Researcher: The target is a GNAT acetyltransferase domain-containing protein from Arcanobacterium phocae. The site is mainly helical, with adjoining loops, and the binder is a nanobody.

Target sequence: MEQKQAIFSDSDTFSGDEIQQLYDSVGWSSYTQQLEVLLAGLRQSTRVVTARQNGKLIGLCRLMSDGATIVYIQDILVSPEFQRTSVGSRLLMLALEPYSGVRQKVLLTDNEEQQRAFYMKHGFTEIQDYSSSELRAFVQIHGV

Starting nanobody: EVQLVESGGGLVQAGGSLRLSCVASGITIEDEIMAWYRQPPGNERDWVATILGELTSYADSVKGRFTVSRDNAKNTLYLQMNSLEPEDTATYYCWDGDEQIWGQGTLVTVSS

Modeller: Numbering is sequential along each chain, with no antibody scheme. All structures and outcomes here are model predictions, and experiments might disagree.

Researcher: In the nanobody, CDR1's I33 rests against target K121 and H122, while CDR2's T50 hydrogen-bonds to K121's backbone. Does I33K+T50K sacrifice binding strength?

Modeller: Yes, predicted strength falls sharply, with no reliable binding pose. Added positive charge near target K121 may be repelled.

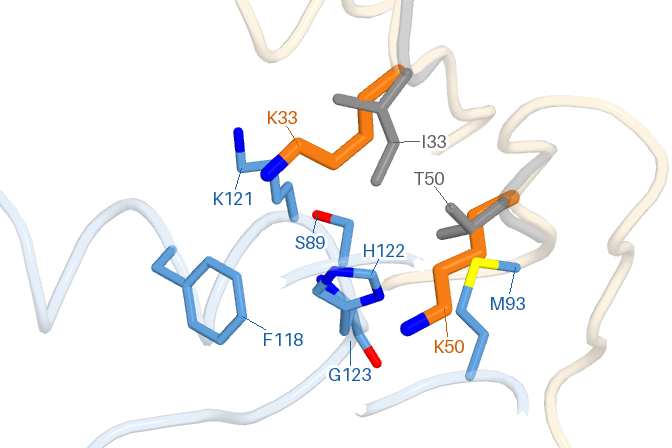
I33K+T50K overlaid on the earlier pose near target K121 and H122, with old side chains gray, new ones orange and target residues blue. Here and below, any dashes link polar atoms that lie close in one sampled model; the text follows the consensus of the predictions, so the two can differ.

Researcher: CDR3's D98 forms a salt bridge with target K121. Is I33Y+D98V a downgrade from the starting design?

Modeller: Yes, a large predicted downgrade, again without a dependable pose. Tyrosine may crowd the interface, and valine cannot form the salt bridge.

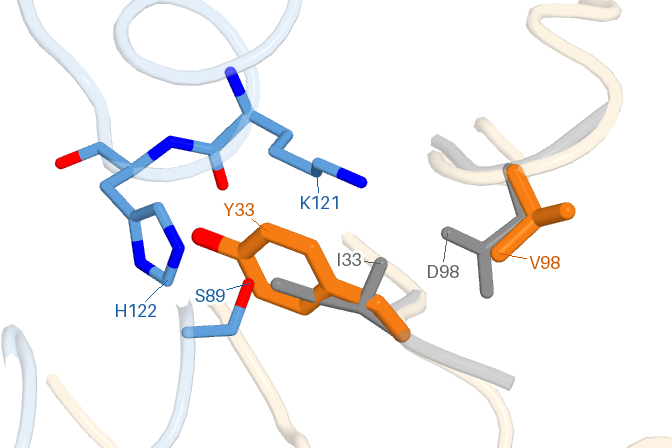
I33Y+D98V overlaid on the earlier pose near target S89, K121 and H122.

Researcher: CDR2's L52 lies against target S86, S89, R90 and M93. Does I33Q+L52Q leave binding intact?

Modeller: No, predicted binding is badly impaired, and the placement is uncertain. Polar amides probably substitute poorly for these hydrophobic side chains.

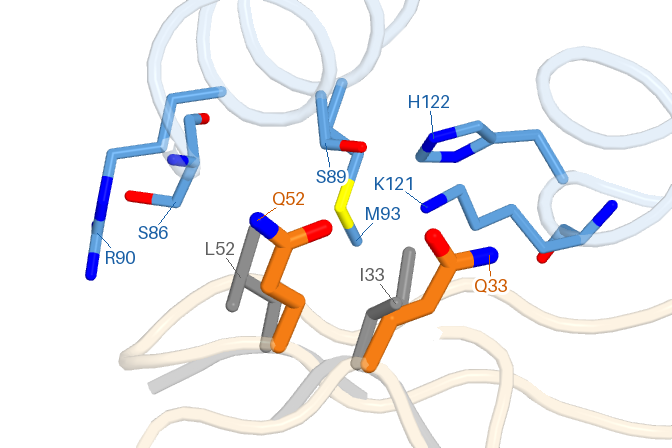
I33Q+L52Q overlaid on the earlier pose near target R90, M93, K121 and H122.

Researcher: True or false: with I33H alone, replacing the isoleucine against target K121 and H122, the nanobody binds less well.

Modeller: True, predicted binding is plainly weaker, with no trustworthy pose. A rigid, polar ring may not fit there.

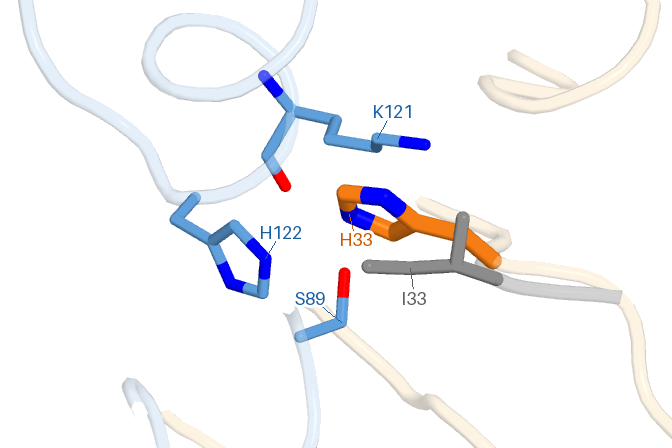
I33H overlaid on the earlier pose near target S89, K121 and H122.

Researcher: CDR1's E32 has no consistent target contact, and CDR2's G53 only grazes target R90. Does E32D+G53D weaken or strengthen binding?

Modeller: It strengthens predicted binding and becomes the best design so far. D53 lies against R90 and forms a salt bridge, while D32 still lacks a consistent contact. The charge pairing is the likely explanation, though the mutations arrive together.

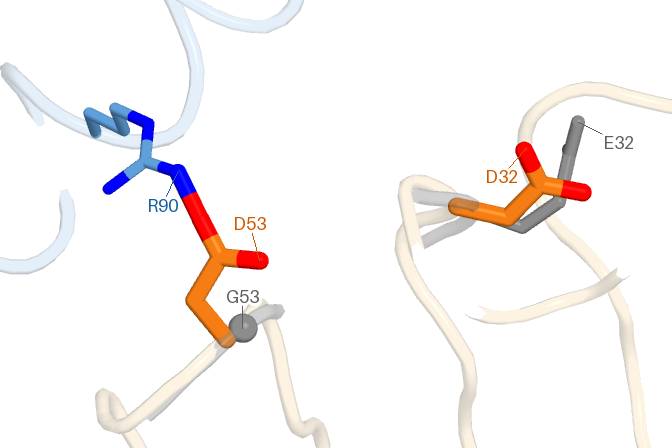
E32D+G53D with target R90.

Researcher: CDR2's L55 touches target R90, M93 and L94, and CDR3's G97 brushes target K121. Would L55Q+G97N outcompete the best design so far?

Modeller: No, it is predicted to lose heavily, with no convincing pose. Glutamine may suit the hydrophobic M93 and L94 poorly, or the loop may need glycine's flexibility.

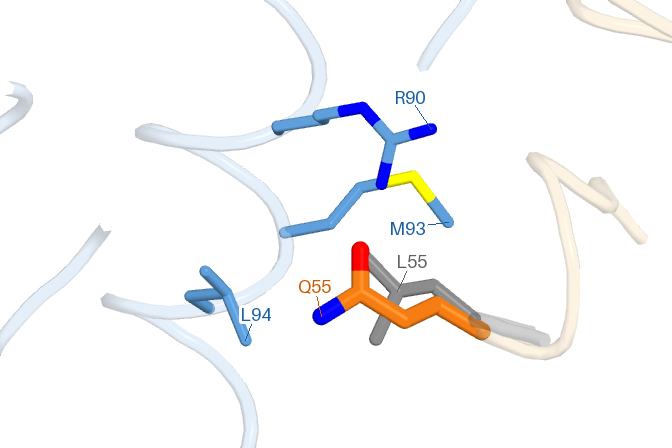
L55Q overlaid on the earlier pose near target R90, M93 and L94.

Researcher: CDR3's W95 leans on target K121. Does W95Q sacrifice binding strength?

Modeller: No, predicted strength is about preserved. Q95 makes no lasting target contact, and the nanobody's I33 loses touch with target H122. The large ring seems dispensable in this design, but without a gain, W95 stays.

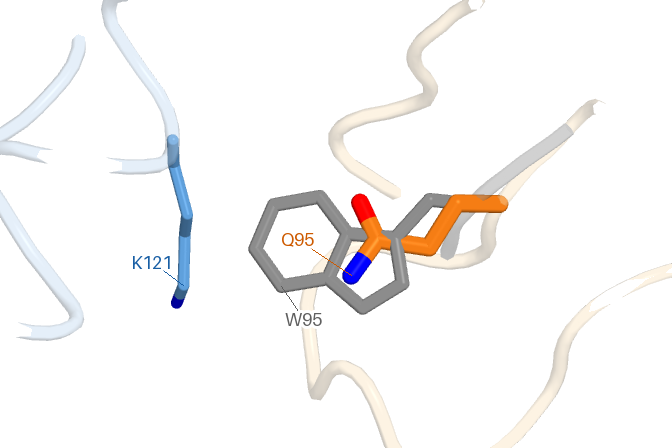
W95Q with target K121.

Researcher: I33A+L55F changes the isoleucine against target K121 and H122 and the leucine against R90, M93 and L94. Is it a downgrade from the best design so far?

Modeller: No, it is a large predicted upgrade and is carried forward. A33's backbone hydrogen-bonds to K121, and F55 covers M93 and L94 but not R90. The nanobody's D32 now touches target S86, hydrogen-bonds to S89 and forms a salt bridge with K121, while framework K63 no longer nestles against target S100. Alanine may let CDR1 settle closer, though this variant cannot apportion the credit.

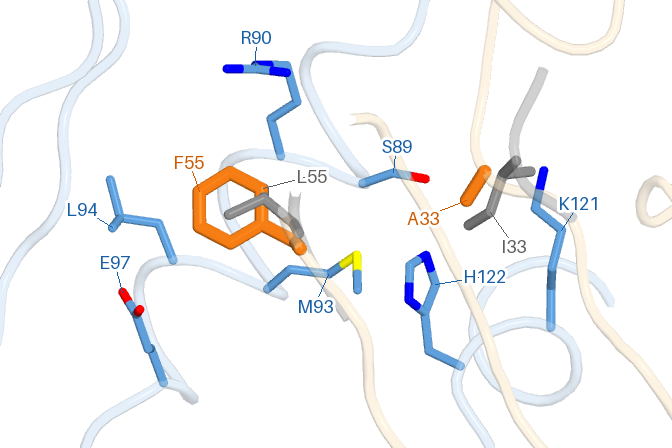
I33A+L55F near target M93, L94, K121 and H122.

Researcher: With F55 lying on target M93 and L94, does the reversal F55L leave binding intact?

Modeller: Yes, and predicted binding improves, making this the best design so far. L55 regains target R90, and neighbouring E54 gains a salt bridge to it. Leucine apparently fits better than the ring, which points to I33A as the source of the previous gain.

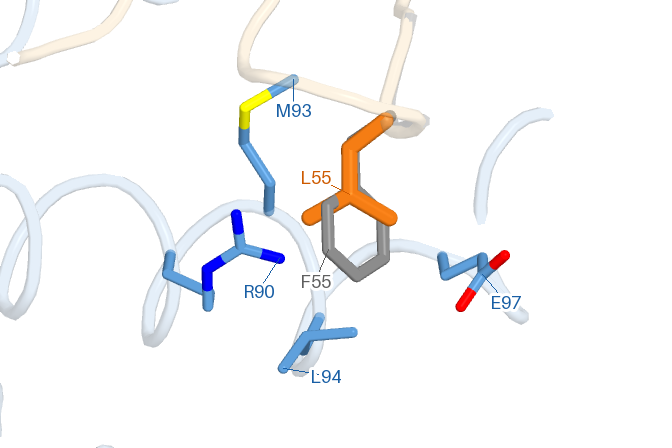
F55L near target R90, M93 and L94.

Researcher: L52 and L55 both touch target R90 and M93. True or false: with L52F+L55D, the nanobody no longer binds as well.

Modeller: True, predicted binding is much weaker, and its placement is unreliable. Phenylalanine may be too bulky at 52, and aspartate would put a charge against a hydrophobic patch.

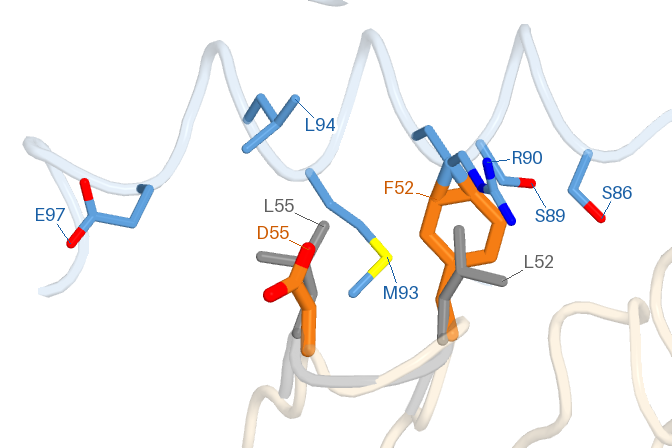
L52F+L55D near target S86, R90, M93 and L94.

Researcher: L55R+G97Y replaces the leucine on target R90, M93 and L94 and the glycine now skimming target A117 and K121. Does it weaken or strengthen binding?

Modeller: It greatly weakens predicted binding, and no clear pose emerges. Arginine could repel target R90, and tyrosine could lack room.

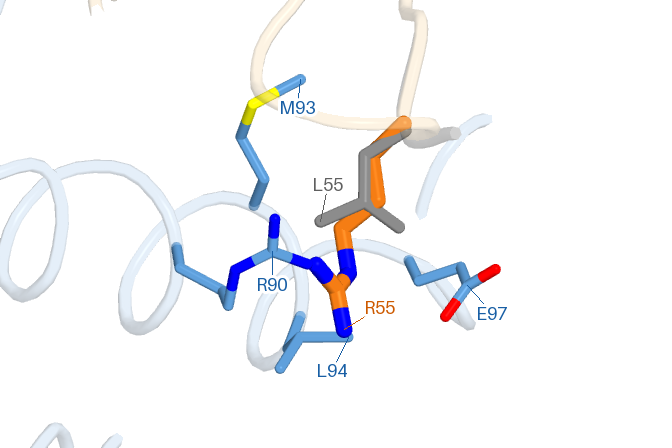
L55R overlaid on the earlier pose near target R90, M93 and L94.

Researcher: A33's backbone bonds to target K121, and D53 pairs with target R90. Would A33W+D53Y outcompete the best design so far?

Modeller: No, it is expected to lose by a wide margin, with its pose unresolved. Tryptophan probably overfills a position that favors alanine, and tyrosine gives up the charge pairing.

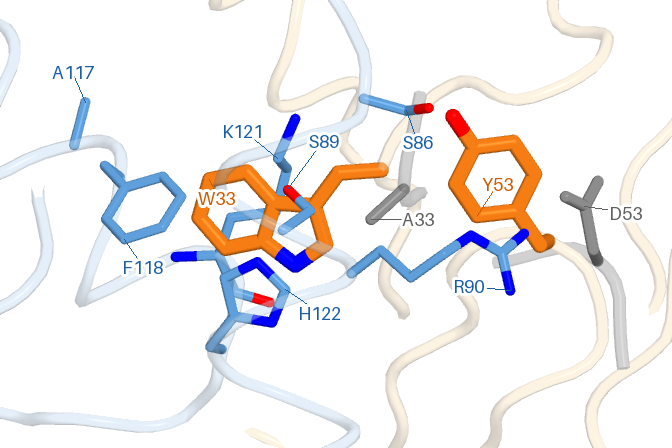
A33W+D53Y overlaid on the earlier pose near target R90, K121 and H122.

Researcher: CDR1's D31 lightly touches target T85 and S86. Does D31H+D53N, which also changes R90's partner, sacrifice binding strength?

Modeller: Yes, predicted strength drops steeply. H31 makes no consistent contact, N53 only brushes S86 and R90, and the nanobody's D32 loses its hold on target S86, S89 and K121. A K63 hydrogen bond to target S100 and a D98 salt bridge to K121 apparently cannot compensate. Losing the charge at 53 is a plausible cause, but H31 may contribute.

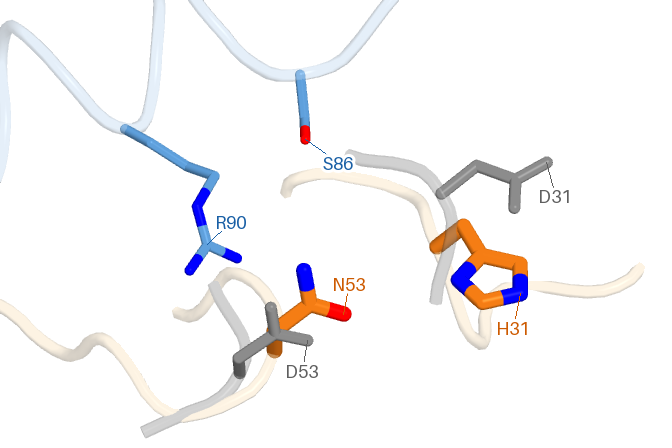
D31H+D53N near target S86 and R90.

Researcher: CDR3's E99 forms a salt bridge with target R116 but sits near the like-charged E113. Is L52Q+E99V, which also replaces the leucine against target M93, a downgrade?

Modeller: Yes, a severe predicted downgrade, without a credible pose. Glutamine at 52 again accompanies a loss, so it is suspect, although the missing salt bridge could matter too.

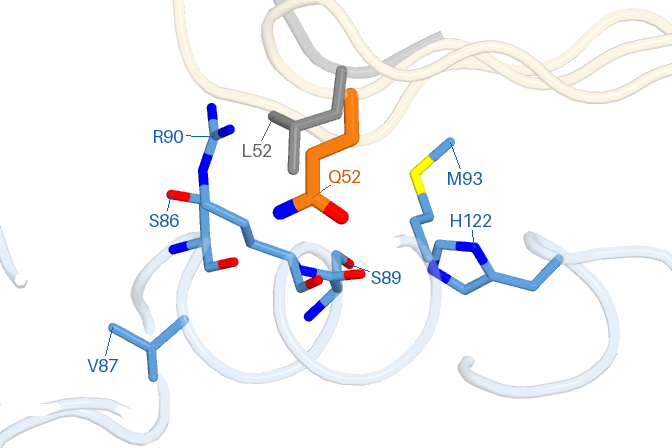
L52Q overlaid on the earlier pose near target S86, S89, R90 and M93.

Researcher: Does L52V alone, shortening the side chain against target S86, S89, R90 and M93, leave binding intact?

Modeller: No, predicted binding suffers greatly, although valine touches the same residues. The nanobody's A33 gains contact with target K121 and D53 hydrogen-bonds to S86, while D32 leaves S86 and K63 loses its bond to S100's backbone. These shifts hardly explain so large a loss, but leucine's reach and shape may matter.

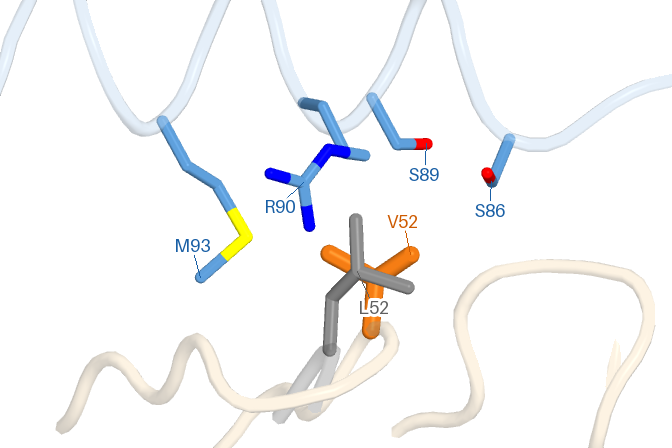
L52V near target S86, S89, R90 and M93.

Researcher: True or false: with D31S, changing the aspartate that skims target T85 and S86, the nanobody binds less well.

Modeller: False, it is predicted to bind about as well, and D31 stays. Serine skims the same residues, while the nanobody's A35 loses contact with target K121. Charge seems unimportant at this edge position.

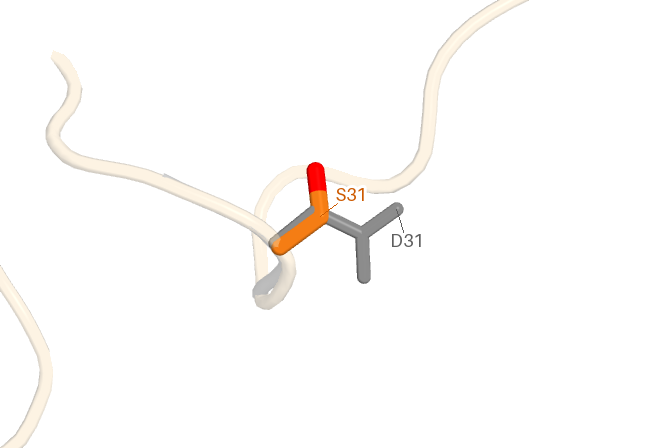
D31S, with no target residue close enough to be drawn.

Researcher: D53 pairs with target R90, and G97 grazes target A117 and K121. Does D53S+G97A weaken or strengthen binding?

Modeller: It weakens predicted binding considerably. S53 hydrogen-bonds to R90, but the salt bridge is gone. The nanobody's A97, A33 and D98 gain contacts with K121, while D32 loses target S86, S89 and K121. The resemblance to the D53N variant suggests that charge at 53 matters, though A97 may also displace D32.

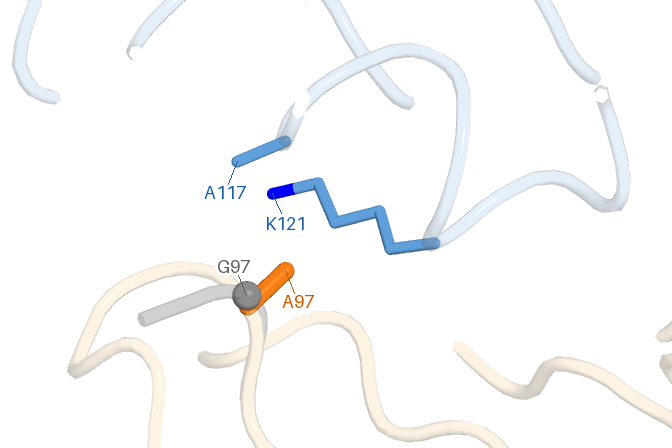
G97A near target A117 and K121.

Researcher: Would L52P+G97A, changing the leucine against target S86, S89, R90 and M93 and the glycine beside K121, outcompete the best design so far?

Modeller: No, it is predicted to fall far behind, with no settled pose. Proline could distort CDR2 while removing leucine's contacts, and alanine may add to the damage.

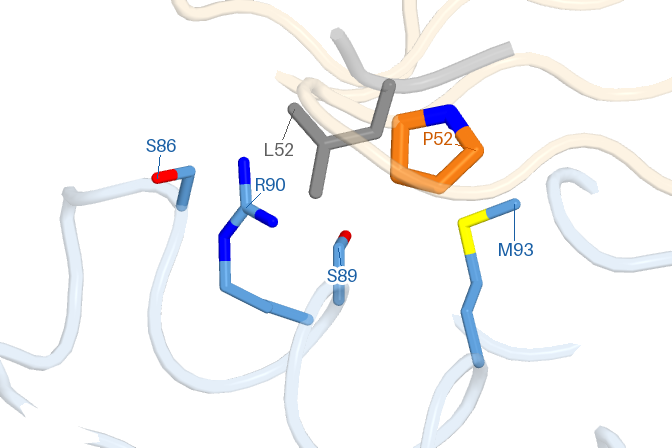
L52P overlaid on the earlier pose near target S86, S89, R90 and M93.

Researcher: Which design is best overall?

Modeller: The one carrying E32D+I33A+G53D. It is predicted to bind far better than the start, with a confidently modelled interface.

Final nanobody: EVQLVESGGGLVQAGGSLRLSCVASGITIEDDAMAWYRQPPGNERDWVATILDELTSYADSVKGRFTVSRDNAKNTLYLQMNSLEPEDTATYYCWDGDEQIWGQGTLVTVSS

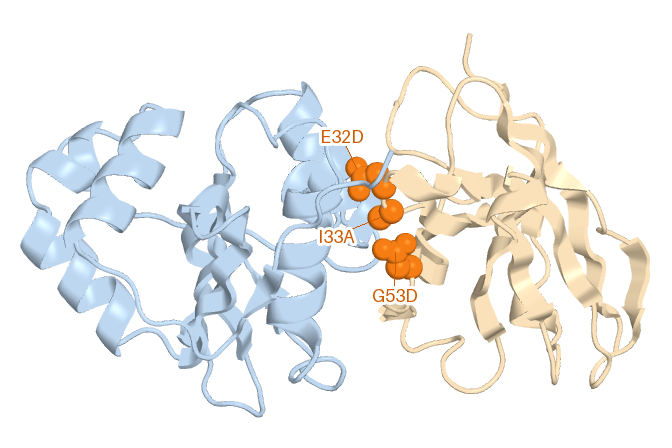
The final complex, with the target pale blue, the nanobody pale orange and side chains differing from the start as orange spheres.

Researcher: What does this target want from a binder?

Modeller: The predictions favor leucines at nanobody positions 52 and 55, against the target helix bearing R90, M93 and L94. They favor acidic residues nearby, with D53 and E54 pairing with R90. Around target K121, they favor a small alanine at 33, which seems to let D32 reach S89 and K121.

Nanobody Y37 and T50 hydrogen-bond to the target backbone at M120 and K121, and W47 covers H122 and G123, though none is varied alone. Positions 31 and 95 look more forgiving, tolerating serine and, in an earlier design, glutamine respectively.

The predictions argue against bulky residues at 33 and even a conservative swap to valine at 52. They also disfavor polar or charged residues at 55, losing the acid at 53 and replacing G97, but that evidence comes from paired mutations and is less certain.